# Reshaping an antibody against a ThsB TIR-like domain

An arginine sits in a surface loop of the bacterial Thoeris protein ThsB TIR-like domain-containing protein, and the starting antibody Fv in this study closed around it with both chains. The structures were modelled, and every call on binding came from a computed assessment of the interface, with nothing measured.

Target: MPHSVFISYVYEEKSYKDRVASWIEGQRLGSNVVVTCERADVRQHGEQEIRNHLRPLIQGAAAVLVLVGDTSHSRKWIDYEVSVAQSLHKVIIPVRIPGTLGGLPREIRAEPEVTFEPNAISRALRDGLG

Starting design: VH: QVQLQQPGTDLVKPGASVKLSCKASGYDVSNQNRHWVKQRPGQGLEWIGNISPTRGPTNQNEKFKNKATLTVDKSSSTAYMHLSSLTSEDSAVYYCAIYVFGEQYWGQGTTLTVSS VL: DIVMTQSQKFMSTSVGDRVSVTCKASQNVNESVAWYQQKPGQSPKALIYSASFRYSGVPDRFTGSGSGTDFTLTISDVQSEDLTEYFCEQDFTRHGTFGGGTKLEIK

The predicted pose of the binder on its target:
């Protein structure tokens, strides 16, 4: 069965999210990995509508990739996404955006981070998804 | 809804070791990271480290690397911090904390007194 | 380690006043600053995240501002229960560091 992946990121990091998506399209993260979902633009939606949208997407994913950079990540929706993933026992992989030193979201600060490279992310997915 | 239970006090002698506990309950928190904080009067608050119930301890303040050892018993949702070779500088209030859905939950703290 | 400095250990104010508690980081931490309130004998209570956003249940008289290295917690219309201690914290790095604290006292 293909493994679906949810990518958690802040708007300023969209170019890195797009690169990960292109790696998945090119099967560089594994031949059975697909991009299923990402958060819709939440800037014009109410909080409950956003939660109703996000929970099913994360529930359907096999893993959650969390892009981590220097921009403040105390954004409520990153925290919500990782907490939902934790409660659903999903594989959570923090991926370090190159050239940044910012900390992981507090909910997952003890999790190991992965470099922003296809082979490293692919290895982390295989190790987590078993 | 999330609650963290810590023993209120502990009195130990210099040179001994102690194991502090923090039991989490409420909303599904079995997989959430556990964080530990030290507070001495006049010294403020210091993060000691944190532990993933699934991945183990991966993020600890270097200052405490040889002082504190973090473990978790996932089945009881109880985190532990083992403090070794106690001195008077270890006398402090020790808090545990958890972050869930962008909110912070803190235990009430354990007051550790190291005294001969 | 990133040092967070609250240069005033004590500040005097009166009920109804507006007071600002400052915090300076030893290097750029973007907006990755939180503010905490701590009453005697109690655990810290988180007030502000990302420099300027309030946690749930925090009264709107508490506002945070700043970016980079200089941060401020402002309390408008000070209430008697606000006369306690406040800490800033940077969480830009993998483990955060706290300021030394500022106690608000009655004038």
């Amino acid at each position: 069965m293909p493994h679906s992946v949810f990518i958690s990121y802040v708007y300023e990091e969209k170019s890195y999210k797009d690169r990960v998506a292109s790696w998945i399209e090119g099967q560089r993260l594994g031949s059975n990995v697909v991009v299923t979902c990402e958060r819709a633009d939440v800037r014009q939606h109410g909080e409950q509508e956003i939660r109703n949208h996000l929970r099913p997407l994360i529930q359907g994913a096999a893993a959650v990739l969390v892009l981590v950079g220097d921009t403040s990540h105390s954004r409520k929706w990153i925290d919500y996404e990782v907490s939902v993933a934790q409660s659903l026992h999903k594989v959570i992989i923090p991926v370090r955006i190159p050239g940044t030193l910012g900390g992981l979201p507090r909910e997952i600060r003890a999790e190991p981070e992965v470099t922003f490279e296809p082979n490293a992310i692919s290895r982390a997915l295989r190790d987590g998804l078993g | 809804q999330v609650q963290l239970q810590q023993p209120g006090t502990d009195l130990v002698k210099p040179g001994a070791s102690v194991k502090l506990s923090c039991k989490a309950s409420g909303y599904d928190v079995s997989n959430q990271n556990r964080h530990w904080v030290k507070q001495r009067p006049g010294q403020g608050l210091e993060w000691i480290g944190n532990i993933s119930p699934t991945r183990g301890p991966t993020n600890q303040n270097e200052k405490f690397k040889n002082k504190a050892t973090l473990t978790v018993d996932k089945s009881s949702s109880t985190a532990y911090m083992h403090l070794s070779s106690l001195t008077s500088e270890d006398s402090a209030v020790y808090y545990c904390a958890i972050y869930v859905f962008g909110e912070q939950y803190w235990g009430q703290g354990t007051t550790l007194t190291v005294s001969s | 380690d990133i040092v967070m400095t609250q240069s005033q250990k004590f500040m005097s104010t009166s009920v109804g006043d507006r007071v600002s508690v400052t915090c300076k980081a030893s290097q750029n931490v973007n907006e990755s600053v939180a503010w905490y309130q701590q009453k005697p004998g109690q655990s810290p209570k988180a007030l502000i995240y990302s420099a300027s956003f309030r946690y749930s249940g925090v009264p709107d008289r508490f506002t945070g501002s700043g970016s980079g290295t200089d941060f401020t917690l402002t309390i408008s219309d000070v209430q008697s229960e606000d006369l306690t201690e406040y800490f800033c914290e940077q969480d830009f790095t993998r483990h955060g560091t706290f300021g030394g604290g500022t106690k608000l006292e009655i004038k």

Numbering runs sequentially along each chain. Antibody residues are labelled heavy or light, and all others belong to the target.

That arginine, Arg106, formed salt bridges with light Glu89 and light Asp91 and a hydrogen bond with heavy Tyr99. Its loop continued through Arg109 to Glu113, while a nearby helix offered Tyr80, Ser83 and Val84 to heavy Phe101. Each step below was made on the working design, the best one up to that point, and compared with it.

## Light R94A

Light R94A sent computed binding sharply down. Light Arg94, in CDR-L3, had formed a salt bridge with Glu113 and a hydrogen bond to the backbone of Arg109. Alanine has neither the reach nor the polar tip to copy this, though the variant could not be placed reliably enough to see what remained. The swap was dropped.

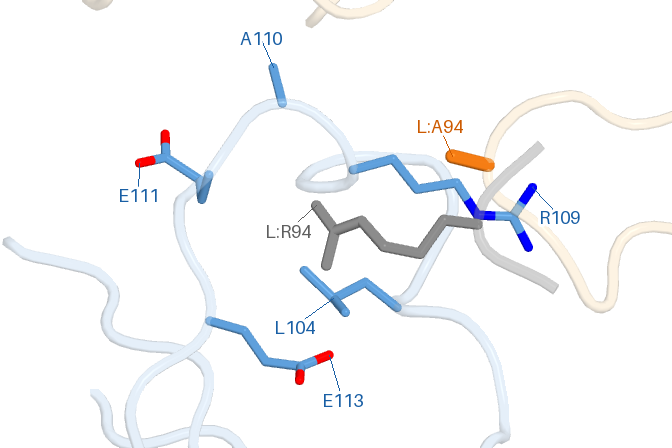
Light R94A near Arg109 and Glu113, with the old side chain in gray, the new one in orange and the target's residues in blue. Each close-up shows one of several predicted models, with close polar atoms joined by dashes; some don't hold up in repeat predictions, and the text doesn't count them.

## Heavy R55K and light D91Q/F92L

Heavy R55K with light D91Q/F92L gave a large predicted loss. Heavy Arg55 had paired with Glu111, light Asp91 with Arg106 and Arg109, and light Phe92 had rested against Asp70 and Gly102. The swaps altered one charged tip, neutralized another and removed a ring. With no trustworthy pose, the blame could not be divided, and none was kept.

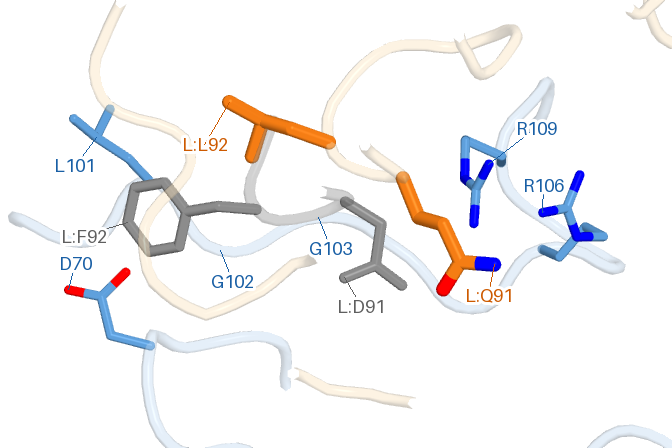
Light D91Q/F92L beside Asp70, Gly102, Gly103, Arg106 and Arg109.

## Light R94D

With light R94D, computed binding went down. The salt bridge to Glu113 disappeared, leaving a hydrogen bond from the residue's backbone to Arg109. The pose shifted, and heavy Asn33 lost touch with Ile108. An acid is a poor partner for glutamate, but alanine had fared worse, so charge alone cannot explain this position. Light Arg94 stayed.

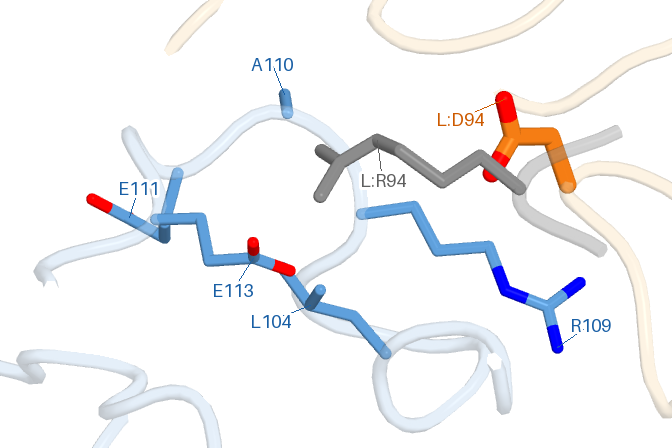
Light R94D facing Arg109, Glu111 and Glu113.

## Heavy P57A

Heavy P57A brought a predicted gain and entered the working design. The CDR-H2 proline had made no lasting target contact, and alanine only grazed Ala110 and Pro112. Contact with Ala110 passed from heavy Thr58 to heavy Asn59. Removing proline's backbone constraint may have let the loop settle differently, but the contacts alone hardly explain the gain.

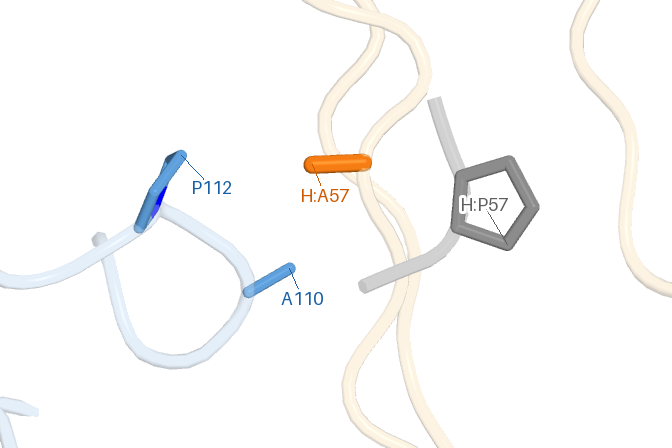
Heavy P57A next to Ala110 and Pro112.

## Heavy S30G and light D91Y/F92W

Combining heavy S30G with light D91Y/F92W left computed binding about level. Light Tyr91 lay against Arg106 but gave up the aspartate's salt bridges. Light Trp92 spread across Asp70, Leu101 and Gly102 and preserved the backbone hydrogen bond with Gly103, while heavy Gly30 lost a faint contact with His89. Broader aromatic contact may have offset the missing charge. The swaps were not adopted.

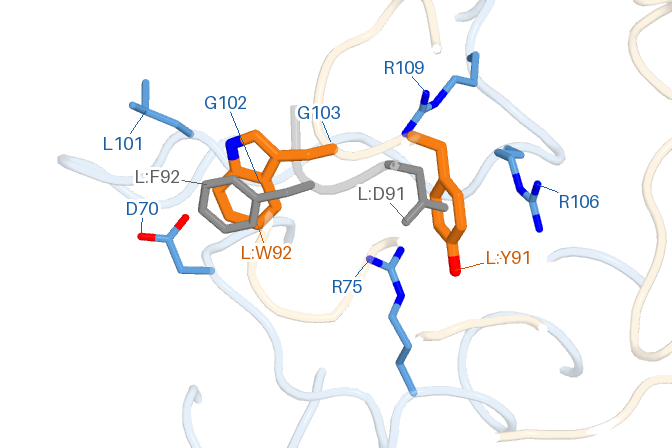
Light D91Y/F92W among Asp70, Leu101, Gly102, Gly103, Arg106 and Arg109.

## Light E31K

Light E31K made no real difference to predicted binding. Glutamate and lysine both just brushed Ser72, suggesting that charge mattered little at this edge of CDR-L1. The glutamate remained.

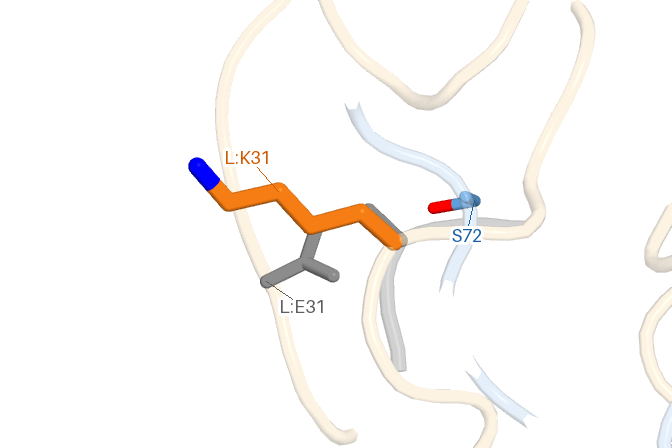
Light E31K beside Ser72.

## Heavy D28S/A57M and light R94H

Computed binding held steady after heavy D28S/A57M and light R94H. Heavy Ser28 traded a hydrogen bond with His89 for contact with Ser87, and heavy Met57 leaned on Pro112. Light His94 lost the Glu113 salt bridge but nestled against Gly103, Leu104 and Arg109. It also removed a positive charge that had sat close to the target's Arg96. Those changes may have balanced out, and the working design stood.

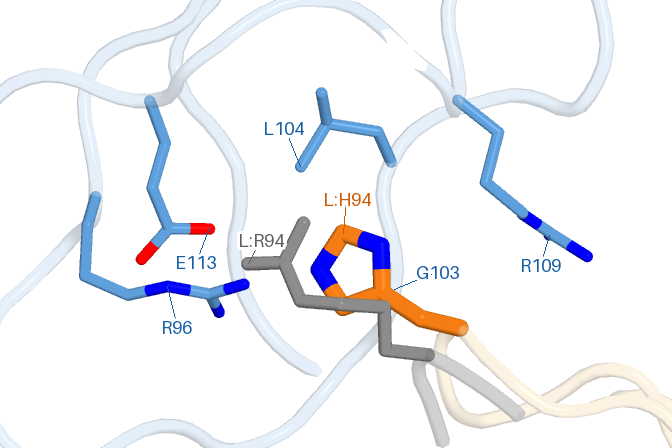
Light R94H amid the target's Arg96, Gly103, Leu104, Arg109 and Glu113.

## Heavy D28L

Heavy D28L produced neither a predicted gain nor a loss. Like serine, leucine touched Ser87 in place of the aspartate's hydrogen bond to His89. That bond therefore looked dispensable, but the swap offered no advantage and was set aside.

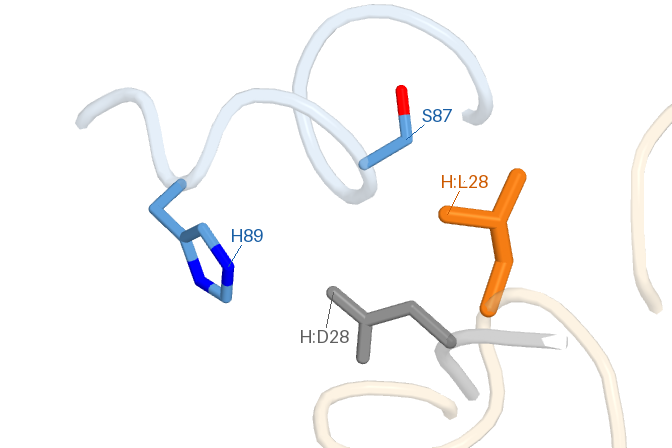
Heavy D28L near Ser87 and His89.

## Light S50Y

After light S50Y, computed binding was essentially unchanged. The CDR-L2 serine had scarcely reached Arg75, whereas tyrosine settled against both Ser72 and Arg75. Elsewhere, heavy Gln32 lost a hydrogen bond to Gln86. Extra surface at the rim evidently did not guarantee a benefit, and the serine stayed.

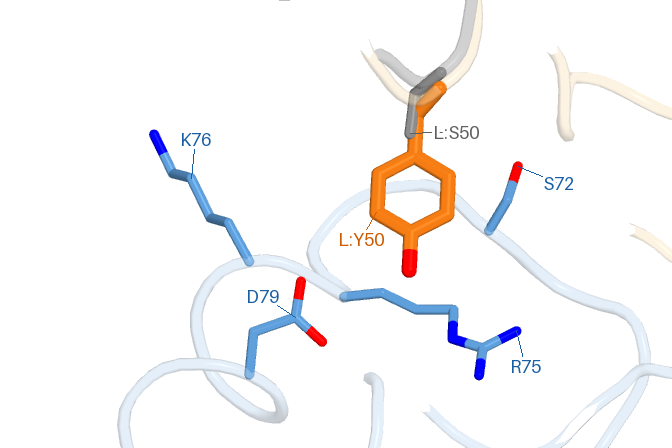
Light S50Y alongside Ser72, Arg75, Lys76 and Asp79.

## Heavy N59F/F101L and light R94H

A predicted loss followed heavy N59F/F101L with light R94H. Heavy Phe59 touched Arg109 and Ala110, just as asparagine had. Heavy Leu101 still met Val84 and hydrogen-bonded to Ser83 through its backbone, but no longer lay against Tyr80. Light His94 lacked both the Glu113 salt bridge and the snug fit it had found earlier, and heavy Asn33 lost part of its hold on the target loop. The missing aromatic ring in CDR-H3 is a plausible cause, though not an isolated one. The set was discarded.

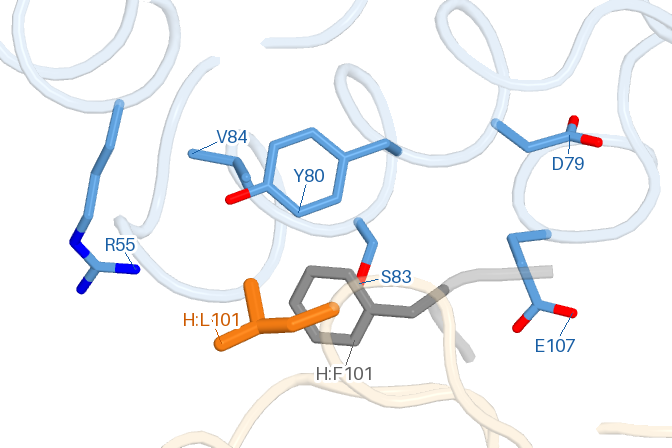
Heavy F101L by Tyr80, Ser83 and Val84.

## Heavy S30T/R34F and light G96S

Heavy S30T/R34F with light G96S moved computed binding up, and all three swaps joined the working design. Heavy Thr30 skimmed His89 as serine had, and heavy 34 and light 96 had no steady target contact before or after.

The changes appeared at other residues. Heavy Asn31 added a backbone hydrogen bond to Gln86, heavy His35 pressed against Arg106, and light Arg94 reached the backbone of Glu111. Meanwhile, heavy Arg55 let go of Glu111 and Pro112. The swaps probably acted by adjusting the antibody's loops, though none can be credited individually.

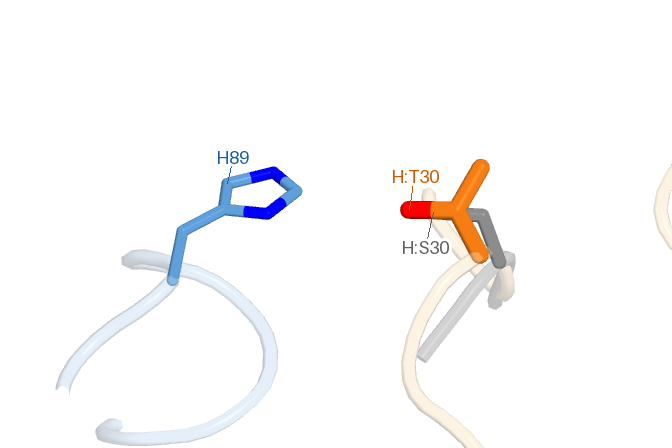
Heavy S30T near His89.

## Heavy D28Y/T58A and light E89R

Computed binding fell steeply with heavy D28Y/T58A and light E89R. Heavy Tyr28 moved to Ser87, as earlier replacements there had, and heavy Ala58 lost only a glancing contact with Ala110. Light Arg89 made no lasting target contact, so the glutamate's salt bridge to Arg106 vanished, and heavy His35 also released Arg106. Putting a positive charge where that arginine had found a negative one is the likeliest culprit. Nothing was carried forward.

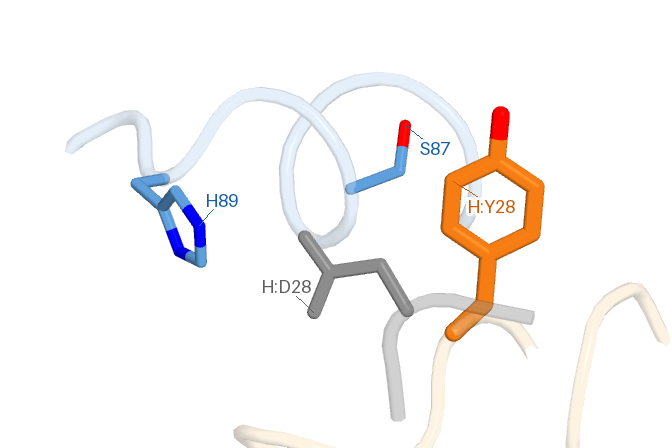
Heavy D28Y beside Ser87 and His89.

## Heavy N31L/F101H and light R94F

Heavy N31L/F101H plus light R94F came with a heavy predicted loss. Heavy Leu31 stayed against Gln86 but could not make asparagine's side-chain hydrogen bonds to His89 and the Gln86 backbone. The smaller, more polar heavy His101 kept Tyr80 and Ser83 but lost Val84. Light Phe94 merely rested on Arg109, without the arginine's hydrogen bonds or salt bridge. Any of these could have contributed, and the working design was left alone.

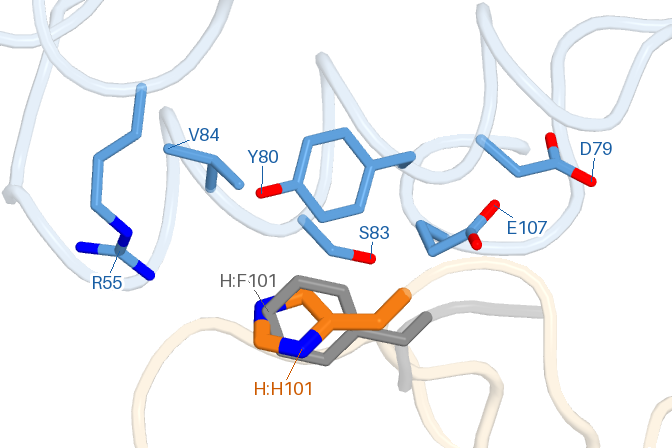
Heavy F101H next to Tyr80, Ser83 and Val84.

## Heavy Y99E/F101D and light R94W

For heavy Y99E/F101D with light R94W, the predicted loss was large. Heavy Tyr99 had lain against Arg106 and Glu107, and heavy Phe101 against the helix. Acids in their place would face Glu107 and a partly hydrophobic patch, while tryptophan could not reproduce light Arg94's salt bridge. No dependable pose emerged to check these explanations, and the swaps were abandoned.

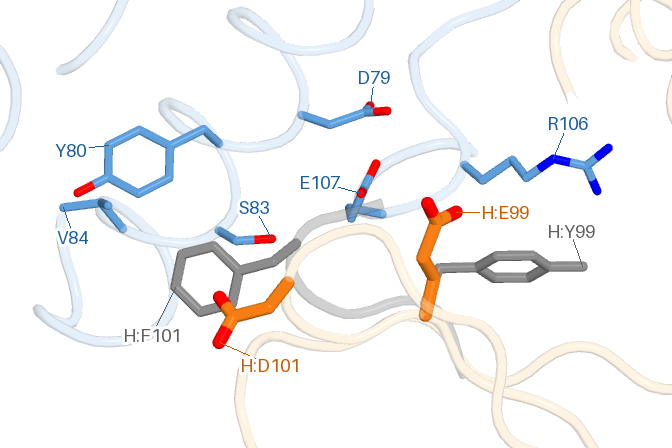
Heavy Y99E/F101D laid onto the earlier design's pose, near Tyr80, Ser83, Val84, Arg106 and Glu107.

## Heavy V29S

Heavy V29S barely moved computed binding. Neither residue made steady contact with the target from this CDR-H1 position, although light Asp91 lost its backbone hydrogen bond to Arg109. The valine was retained.

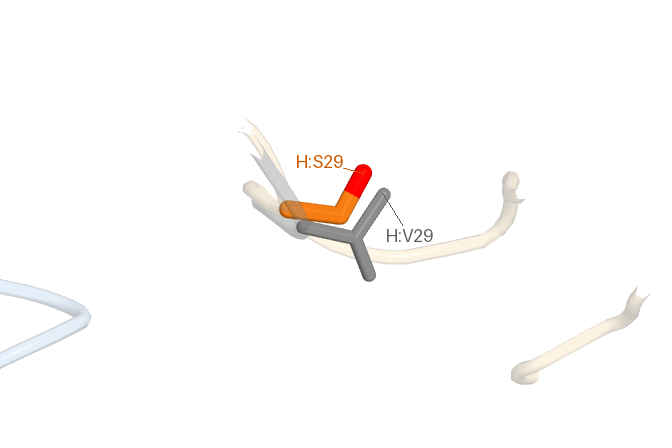
Heavy V29S, with no target residue close enough to be drawn.

## The final design

The best design overall carried heavy S30T/R34F/P57A and light G96S. Its computed binding was better than the start's, and its interface was predicted with moderate confidence.

Final design: VH: QVQLQQPGTDLVKPGASVKLSCKASGYDVTNQNFHWVKQRPGQGLEWIGNISPTRGATNQNEKFKNKATLTVDKSSSTAYMHLSSLTSEDSAVYYCAIYVFGEQYWGQGTTLTVSS VL: DIVMTQSQKFMSTSVGDRVSVTCKASQNVNESVAWYQQKPGQSPKALIYSASFRYSGVPDRFTGSGSGTDFTLTISDVQSEDLTEYFCEQDFTRHSTFGGGTKLEIK

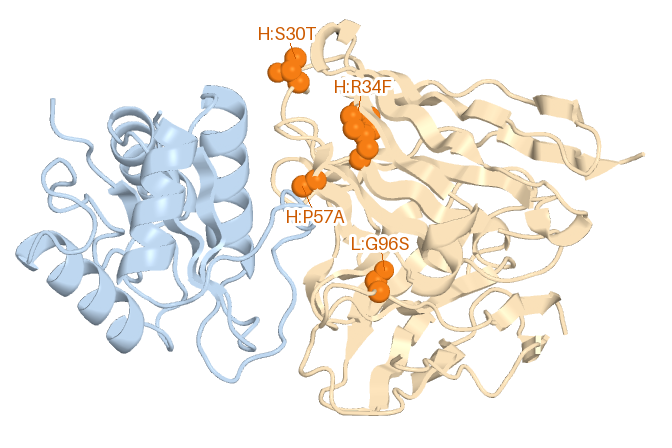
The whole final complex, with the target in pale blue, the binder in pale orange and the side chains that differ from the start as orange spheres.

## What this target wants

The predictions favor surrounding Arg106 with acids at light 89 and 91, tyrosine at heavy 99 and histidine at heavy 35. Tyrosine at light 91 was tolerated alongside tryptophan at light 92, but a positive charge at light 89 looks risky. Light 92 seems to suit an aromatic ring beside Asp70 and Gly102.

Further along the loop, the models favor arginine at light 94, reaching Glu113 and the nearby backbone. Alanine and aspartate each lowered predicted binding there, and histidine broke even in only one combination. Small polar side chains at heavy 33, 50 and 52 supplied hydrogen bonds along this stretch, though they were never varied.

At the helix, the predictions favor phenylalanine at heavy 101 against Tyr80 and Val84, and asparagine at heavy 31 by Gln86 and His89, with the caveat that both were changed only in combination. They argue against trading the CDR-H3 aromatics for acids, and showed no reward for single swaps at the rim. The computed gains came from keeping the central side chains and changing nearby positions that touched the target faintly or not at all.